The target is a CopY family transcriptional repressor from Pseudomonadota.

Target sequence: MADTPQPSEAELELLKILWRDGPASAREIQARLPEGLAWAASTTRTVLERMRAKGLLNREEVHGVAVYAAAAGKTQVLGGVLRRLVRGVLEVDGPLPASAFSGSQVLNEAELEELTAVLNADLEKDR

Starting nanobody, numbered sequentially rather than by an antibody scheme: QVQLQESGGGLVQAGGSLRLSCAASGTIFSLSEMGWYRQAPGKEREFVATIDPGGDPTYADSVKGRFTISRDNAKNTVYLQMNSLKPEDTAVYYCAVEEYPGGLGGALYIYWGQGTQVTVSS

The two are predicted to dock like this:
């Protein structure tokens, strides 16, 4: 289990676009920015390159246009964010029960099972 | 209000070194992703290096091994140590931070400093 890089809040918003819509160019991602992101196209390109350098994205050329795809799955990335909250902010050690994730509005049942397994595997690695 | 003030730019010979500093205020520095970006004449602004709240750095491929980013949370300052400088490193260097200017419910922005000129002569 390789460590998943931690996205910033801006980077997470761009990952959500790519998880929802699949691979996209910088122009396509710019057009799909959520209402809470009011930034220029050059900012989007800069953030995308930062994400590629972190290992959050892969960049490919498709018909002469750079296309970005998420390098890590939704459950892998979100598991890392949750682990940081649980361990770094709340200072909880040890495995979390499956009930800790009940009621998710974002994840389907298979994704929830995957997230739980990934998070608990990461927490077990602490020793 | 977020304020960023860069310093440490200047003229240096190729192969030389410079250390840039960015003092931040109006943000919770210890919780912020901070970074350095640069813009050469006629080019788009490009990513150089970032450092997350945990102190983990990320570098553009063109500067790996030559540049080091660090942060000092006690001084609310991020640094960029630039070694083995090349003429192609000539640019205005900008410090940046991600922030919600209105707090809860506000838009997420990337704030930029005014920039500091770095010129590397051959």

Every structure and outcome here is predicted, and none is measured.

## Round 1

What does Glu98Leu/Tyr109Asp do in the binder's CDR3? Glu98 forms a salt bridge with target Arg50 and hydrogen bonds to Ser8 and the Ala10 backbone, while Tyr109 only grazes target Ala38.

Prediction: The variant ranks far worse than the starting design, which remains the current lead. No reliable binding mode emerges. Losing the polar contacts of Glu98 is a plausible cause, but this round cannot separate the substitutions.

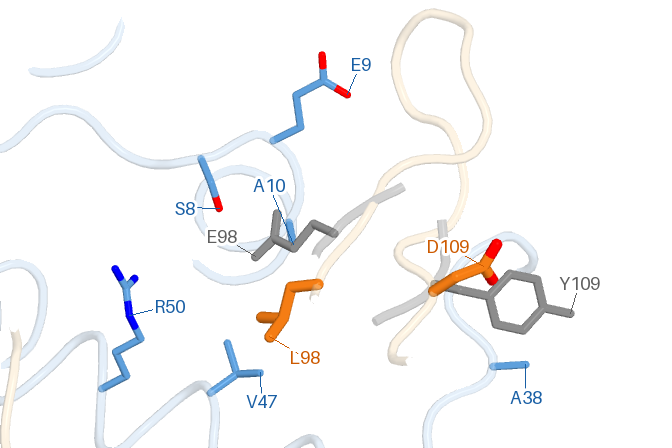
Glu98Leu/Tyr109Asp near target Ser8, Ala38 and Arg50, with old side chains gray, new ones orange and target residues blue. In every panel, a dashed line is a polar contact in that particular model; the text follows the consensus of the predictions, so the two can differ.

## Round 2

How does the binder fare with Glu98Arg/Tyr100Phe? Glu98 pairs with target Arg50, and Tyr100 lies against target Glu9 and hydrogen bonds to it.

Prediction: It scores far below the current lead and cannot be placed with confidence. Arginine may repel target Arg50, and phenylalanine lacks tyrosine's hydrogen-bonding hydroxyl, so either could contribute.

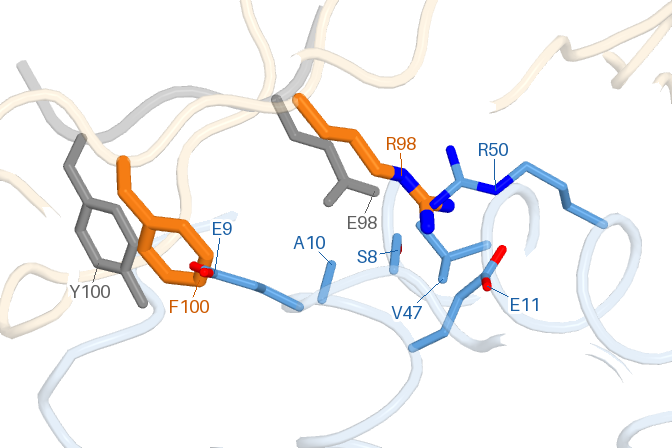
Glu98Arg/Tyr100Phe overlaid on the earlier pose, with target Ser8, Glu9 and Arg50.

## Round 3

What comes of Gly102Arg, at a CDR3 position with no lasting target contact?

Prediction: The ranking is about the same, and the substitution is not kept. The arginine finds no steady partner either, which probably explains why the added charge matters so little.

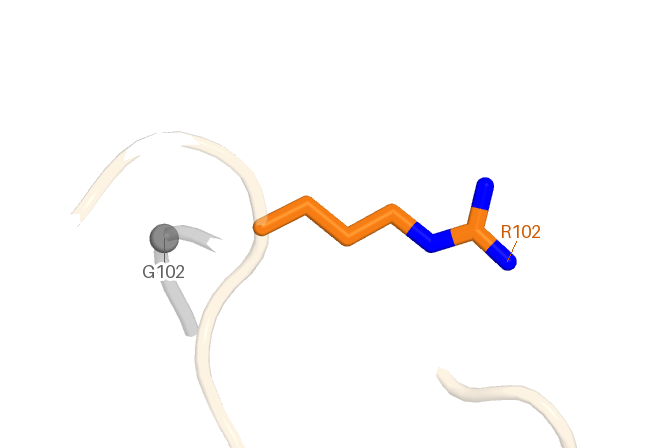
Gly102Arg, with no target residue near enough to draw.

## Round 4

How does Glu98Lys affect the binder, given the glutamate's contacts with target Ser8, Ala10 and Arg50?

Prediction: Predicted binding is far weaker than the current lead's, with no dependable pose. The likely reason is that lysine turns an attraction to target Arg50 into a repulsion.

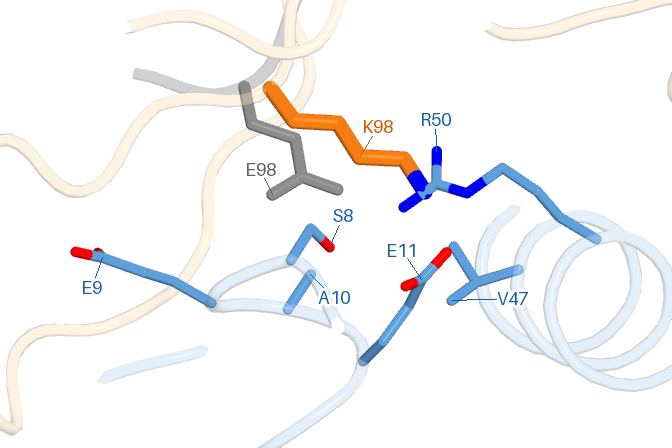
Glu98Lys overlaid on the earlier pose, with target Ser8, Ala10 and Arg50.

## Round 5

What about Glu98Leu alone, which puts an uncharged side chain where the binder's acid meets target Ser8 and Arg50?

Prediction: This ranks far worse than the current lead, and its placement is uncertain. Leucine is thus damaging even without Tyr109Asp. Avoiding repulsion is apparently not enough, and the site seems to need the carboxylate itself.

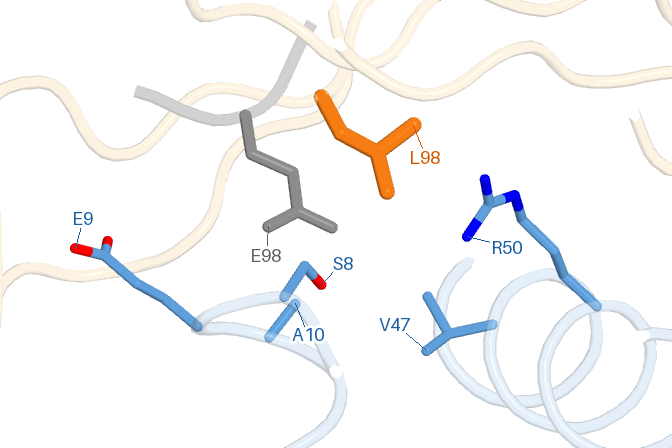
Glu98Leu with target Ser8, Ala10 and Arg50.

## Round 6

What happens with Thr58Tyr in CDR2, where the threonine rests against target Ala53 and Lys54?

Prediction: The variant scores above the starting design and becomes the current lead. Tyr58 packs against target Lys54, which binder Thr50 now touches too. The ring probably offers a broader surface for the hydrocarbon part of the lysine.

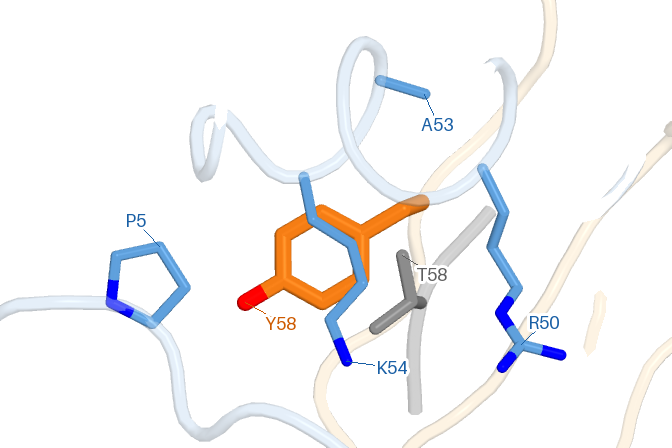
Thr58Tyr with target Pro5, Ala53 and Lys54.

## Round 7

Does Ser30Thr/Pro53Val make a difference? Neither Ser30 in CDR1 nor Pro53 in CDR2 consistently touches the target.

Prediction: The pair ranks better, and both substitutions join Tyr58 in the current lead. Thr30 has no steady contact, but Val53 meets target Gln6. Binder Asp52 now also packs against Gln6 and hydrogen bonds to its backbone, while Glu98 loses its packing with target Ala10. Removing proline may let CDR2 settle closer, though neither substitution is tested alone.

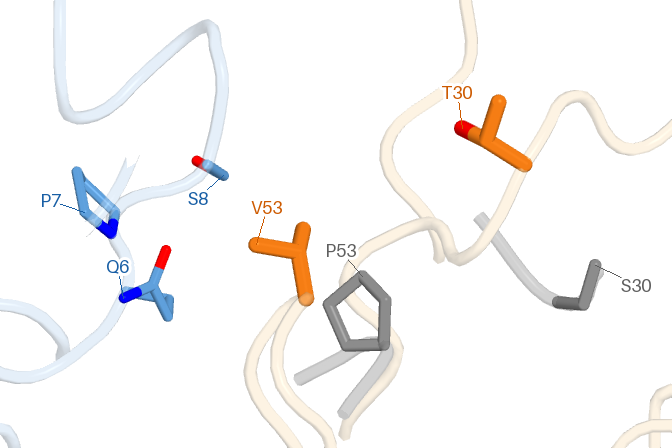
Ser30Thr/Pro53Val with target Gln6, Pro7 and Ser8, the old binder overlaid on the new pose.

## Round 8

What is the effect of Glu33Asp in CDR1? Glu33 touches target Ser8, sits near the like-charged Glu11, and forms salt bridges with Arg50 and Lys54.

Prediction: Modelled binding is weaker, so Glu33 stays. Aspartate keeps the bridge to target Lys54 but loses Arg50, and binder Asp52 lets go of target Gln6. The shorter acid probably cannot reach both basic residues.

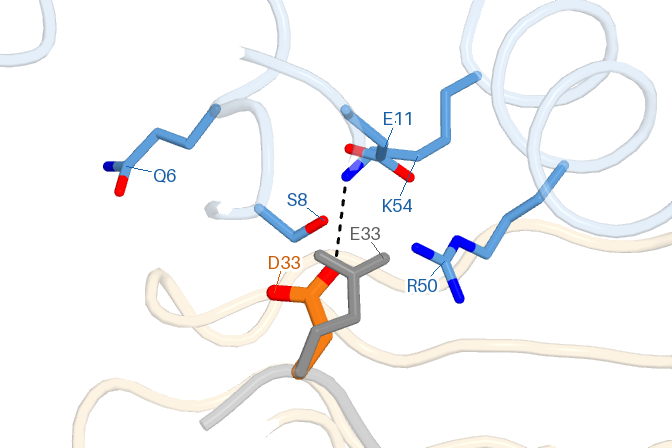
Glu33Asp with target Ser8, Glu11, Arg50 and Lys54.

## Round 9

How does Glu98Asp/Gly102Arg compare? In the current lead, Glu98 engages target Ser8 and Arg50, while Gly102 has no regular partner.

Prediction: It scores above the current lead and takes its place. Asp98 keeps the hydrogen bond and salt bridge and packs against target Ser8, a contact binder Glu33 loses. Arg102 forms salt bridges with target Glu9 and Glu13. Since Gly102Arg was neutral in round 3, its new contacts may depend on Asp98 or on the substitutions kept in between.

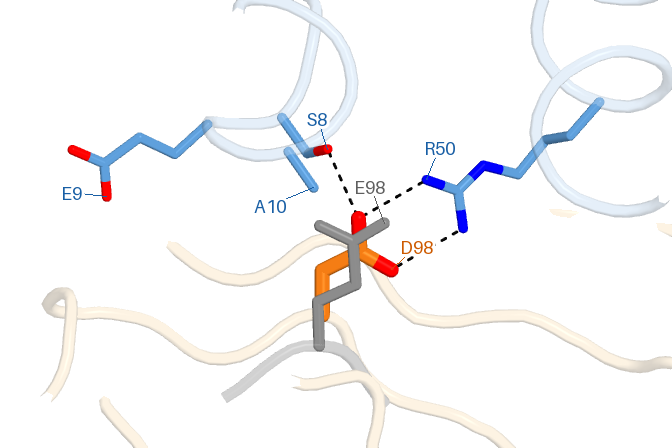
Glu98Asp with target Ser8, Glu9 and Arg50.

## Round 10

What follows from Asp98Phe/Tyr100Gly? Binder Asp98 holds target Ser8 and Arg50, whereas Tyr100 now only brushes target Glu9.

Prediction: The design falls far below the current lead, with no convincing pose. A bulky, nonpolar ring probably suits the aspartate's polar site poorly, and glycine may also loosen CDR3.

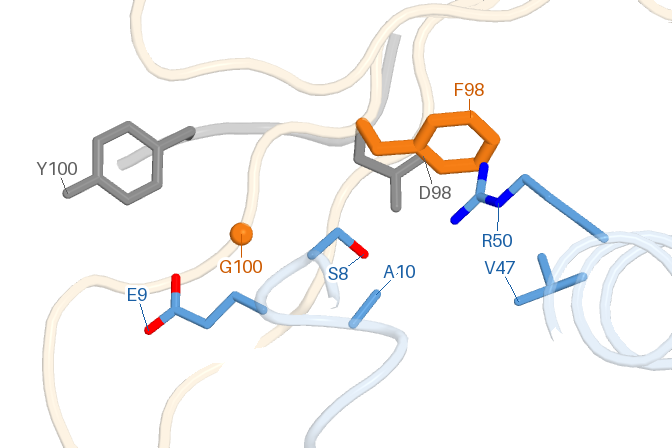
Asp98Phe/Tyr100Gly overlaid on the earlier pose, with target Ser8, Glu9 and Arg50.

## Round 11

What does Asp52Lys do in CDR2, where the aspartate lies against target Gln6 and hydrogen bonds to its backbone?

Prediction: It ranks far worse than the current lead. Lys52 sits near the like charge of target Arg84, binder Val53 leaves Gln6, and binder Arg102 loses its salt bridges. Repulsion and the missing hydrogen bond may together unsettle the wider interface.

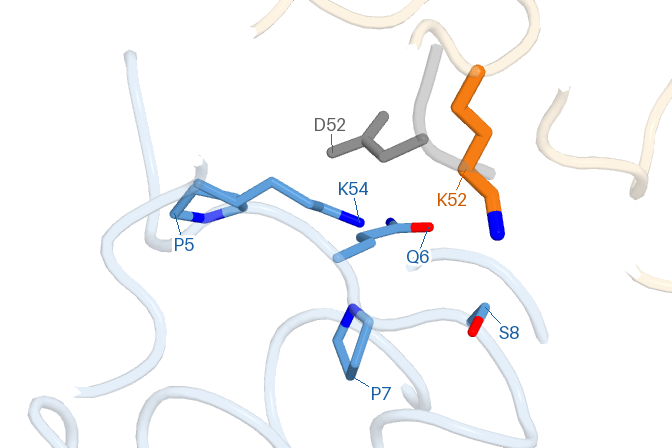
Asp52Lys with target Pro5, Gln6 and Lys54.

## Round 12

Does Tyr59Lys matter, at a CDR2 residue in marginal contact with target Ala53?

Prediction: The variant scores below the current lead. Lys59 likewise only skims Ala53, while binder Arg102 loses its bridge to target Glu13. The local contacts do not explain the result.

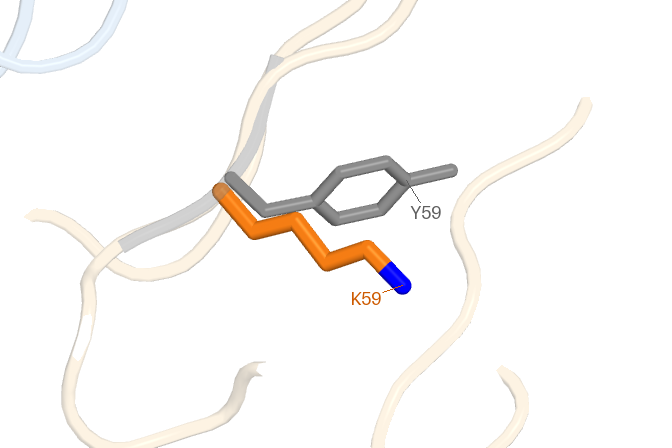
Tyr59Lys, with no target residue close enough to show.

## Round 13

How does Asp52Thr fare, placing a small neutral side chain where the binder hydrogen bonds to the backbone of target Gln6?

Prediction: Predicted binding is weaker, and Asp52 is retained. Thr52 hardly reaches target Gln6 or Lys54. Binder Val53 loses Gln6, Tyr58 trades target Pro5 for Ala53, and Leu108 loses its backbone bond to target Gly36. Threonine seemingly cannot replace the aspartate's hydrogen bond, though it avoids the repulsion suspected for lysine.

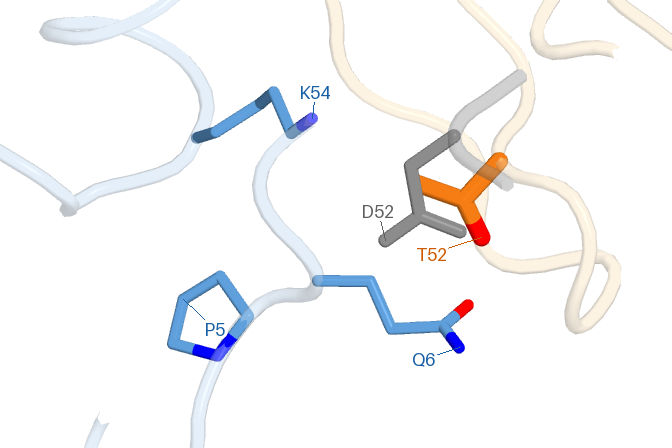
Asp52Thr with target Pro5, Gln6 and Lys54.

## Round 14

What results from Asp98Leu/Leu108Phe? Binder Asp98 contacts target Ser8 and Arg50. Leu108 nestles against target Glu9, Ala10 and Leu37, and its backbone hydrogen bonds to Gly36 and Trp39.

Prediction: The pair ranks far worse than the current lead and yields no trustworthy pose. Round 5 suggests that leucine at 98 could account for this, leaving the effect of Phe108 unknown.

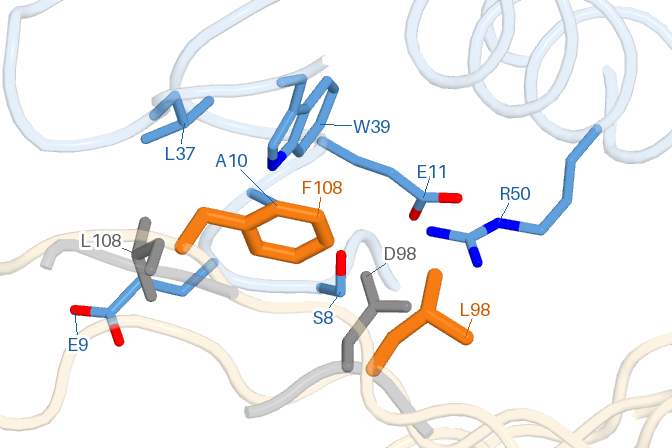
Asp98Leu/Leu108Phe overlaid on the earlier pose, with target Ser8, Leu37, Trp39 and Arg50.

## Round 15

Where does Tyr58Leu/Asp98Leu place the binder? Tyr58 lies against target Pro5 and Lys54, and Asp98 bonds to target Ser8 and Arg50.

Prediction: It scores far below the current lead, and the arrangement of the complex is unclear. The missing acid is again the likely cause, so little can be said about Leu58.

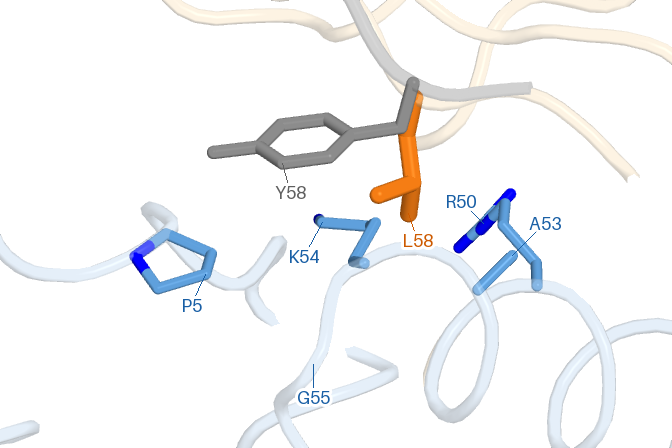
Tyr58Leu overlaid on the earlier pose, with target Pro5, Ala53 and Lys54.

## Round 16

What changes with Thr30Ile/Gly54Leu? Both binder residues lightly touch target Arg84, and Gly54 also grazes Gln6.

Prediction: Computed binding is weaker than the current lead's. Ile30 has no stable contact, Leu54 packs against target Gln6, and binder Leu31 reaches target Val89. However, binder Asp52 loses its hydrogen bond and Arg102 its salt bridges. The added packing apparently does not repay these polar losses.

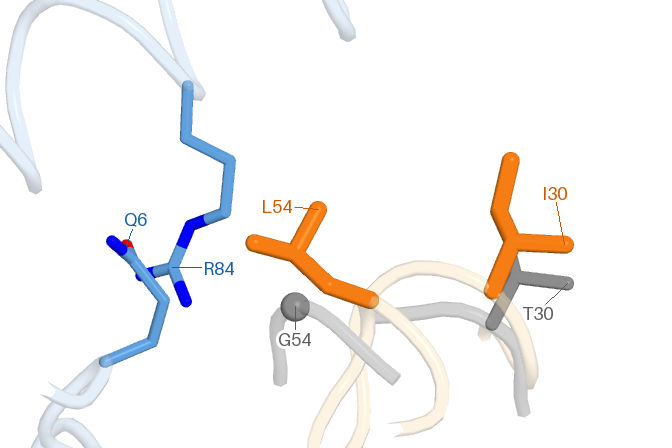
Thr30Ile/Gly54Leu with target Gln6 and Arg84.

## Round 17

How does the binder respond to Thr30Pro/Tyr58Asp? Thr30 just reaches target Arg84, while Tyr58 rests on target Pro5 and Lys54.

Prediction: The variant ranks far worse than the current lead. The pose shifts, and Pro30 makes no lasting contact. Binder Asp58 and Asp56 form salt bridges with target Lys54 and Arg84 respectively, and Tyr100 meets target Ala10 and Leu37. Meanwhile, binder Glu33 and Glu44 lose their salt bridges. Asp58 may compete with Glu33 for Lys54, although proline could also distort CDR1.

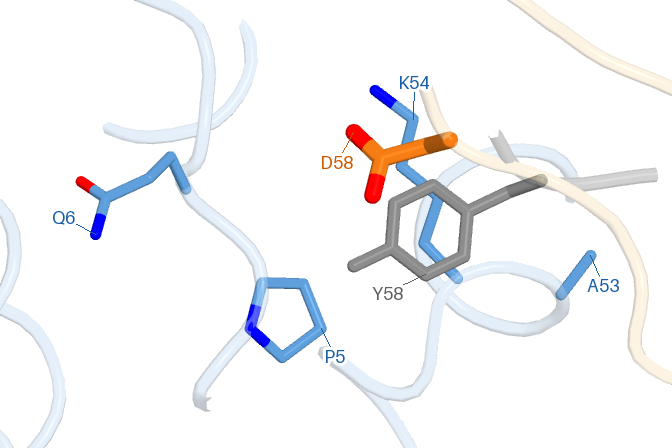
Tyr58Asp with target Pro5, Ala53 and Lys54.

## What does this target want from a binder?

The best design comes from round 9 and carries Ser30Thr/Pro53Val/Thr58Tyr/Glu98Asp/Gly102Arg. It ranks far better than the start, with moderate confidence in its predicted interface.

Final sequence: QVQLQESGGGLVQAGGSLRLSCAASGTIFTLSEMGWYRQAPGKEREFVATIDVGGDPYYADSVKGRFTISRDNAKNTVYLQMNSLKPEDTAVYYCAVDEYPRGLGGALYIYWGQGTQVTVSS

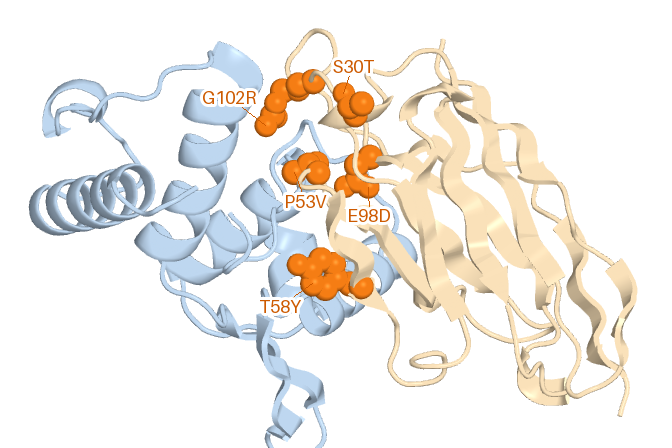
The final complex, with the target pale blue, the binder pale orange and the substituted side chains as orange spheres.

Most consistently, the predictions favor an acid at binder position 98, facing target Ser8 and Arg50. Glutamate and aspartate both serve there, whereas position 33 prefers the longer glutamate, which reaches target Arg50 and Lys54. In CDR2, the favored combination sets Asp52 and Val53 against target Gln6, and the ring of Tyr58 against Pro5 and Lys54. In this setting, a positive Arg102 complements target Glu9 and Glu13.

Other binder positions contribute contacts but are not tested individually. Framework Glu44 and Asp61 pair with target Arg45 and Arg52, and the aromatic Tyr37 and Phe47 meet target Arg50. In CDR3, the hydrophobic Leu108 and Ile110 cover target Leu37 and Trp39.

The predictions disfavor basic or hydrophobic side chains at binder position 98, lysine or threonine at 52, and lysine at 59. They also weigh against gaining new contacts at the cost of established salt bridges and hydrogen bonds.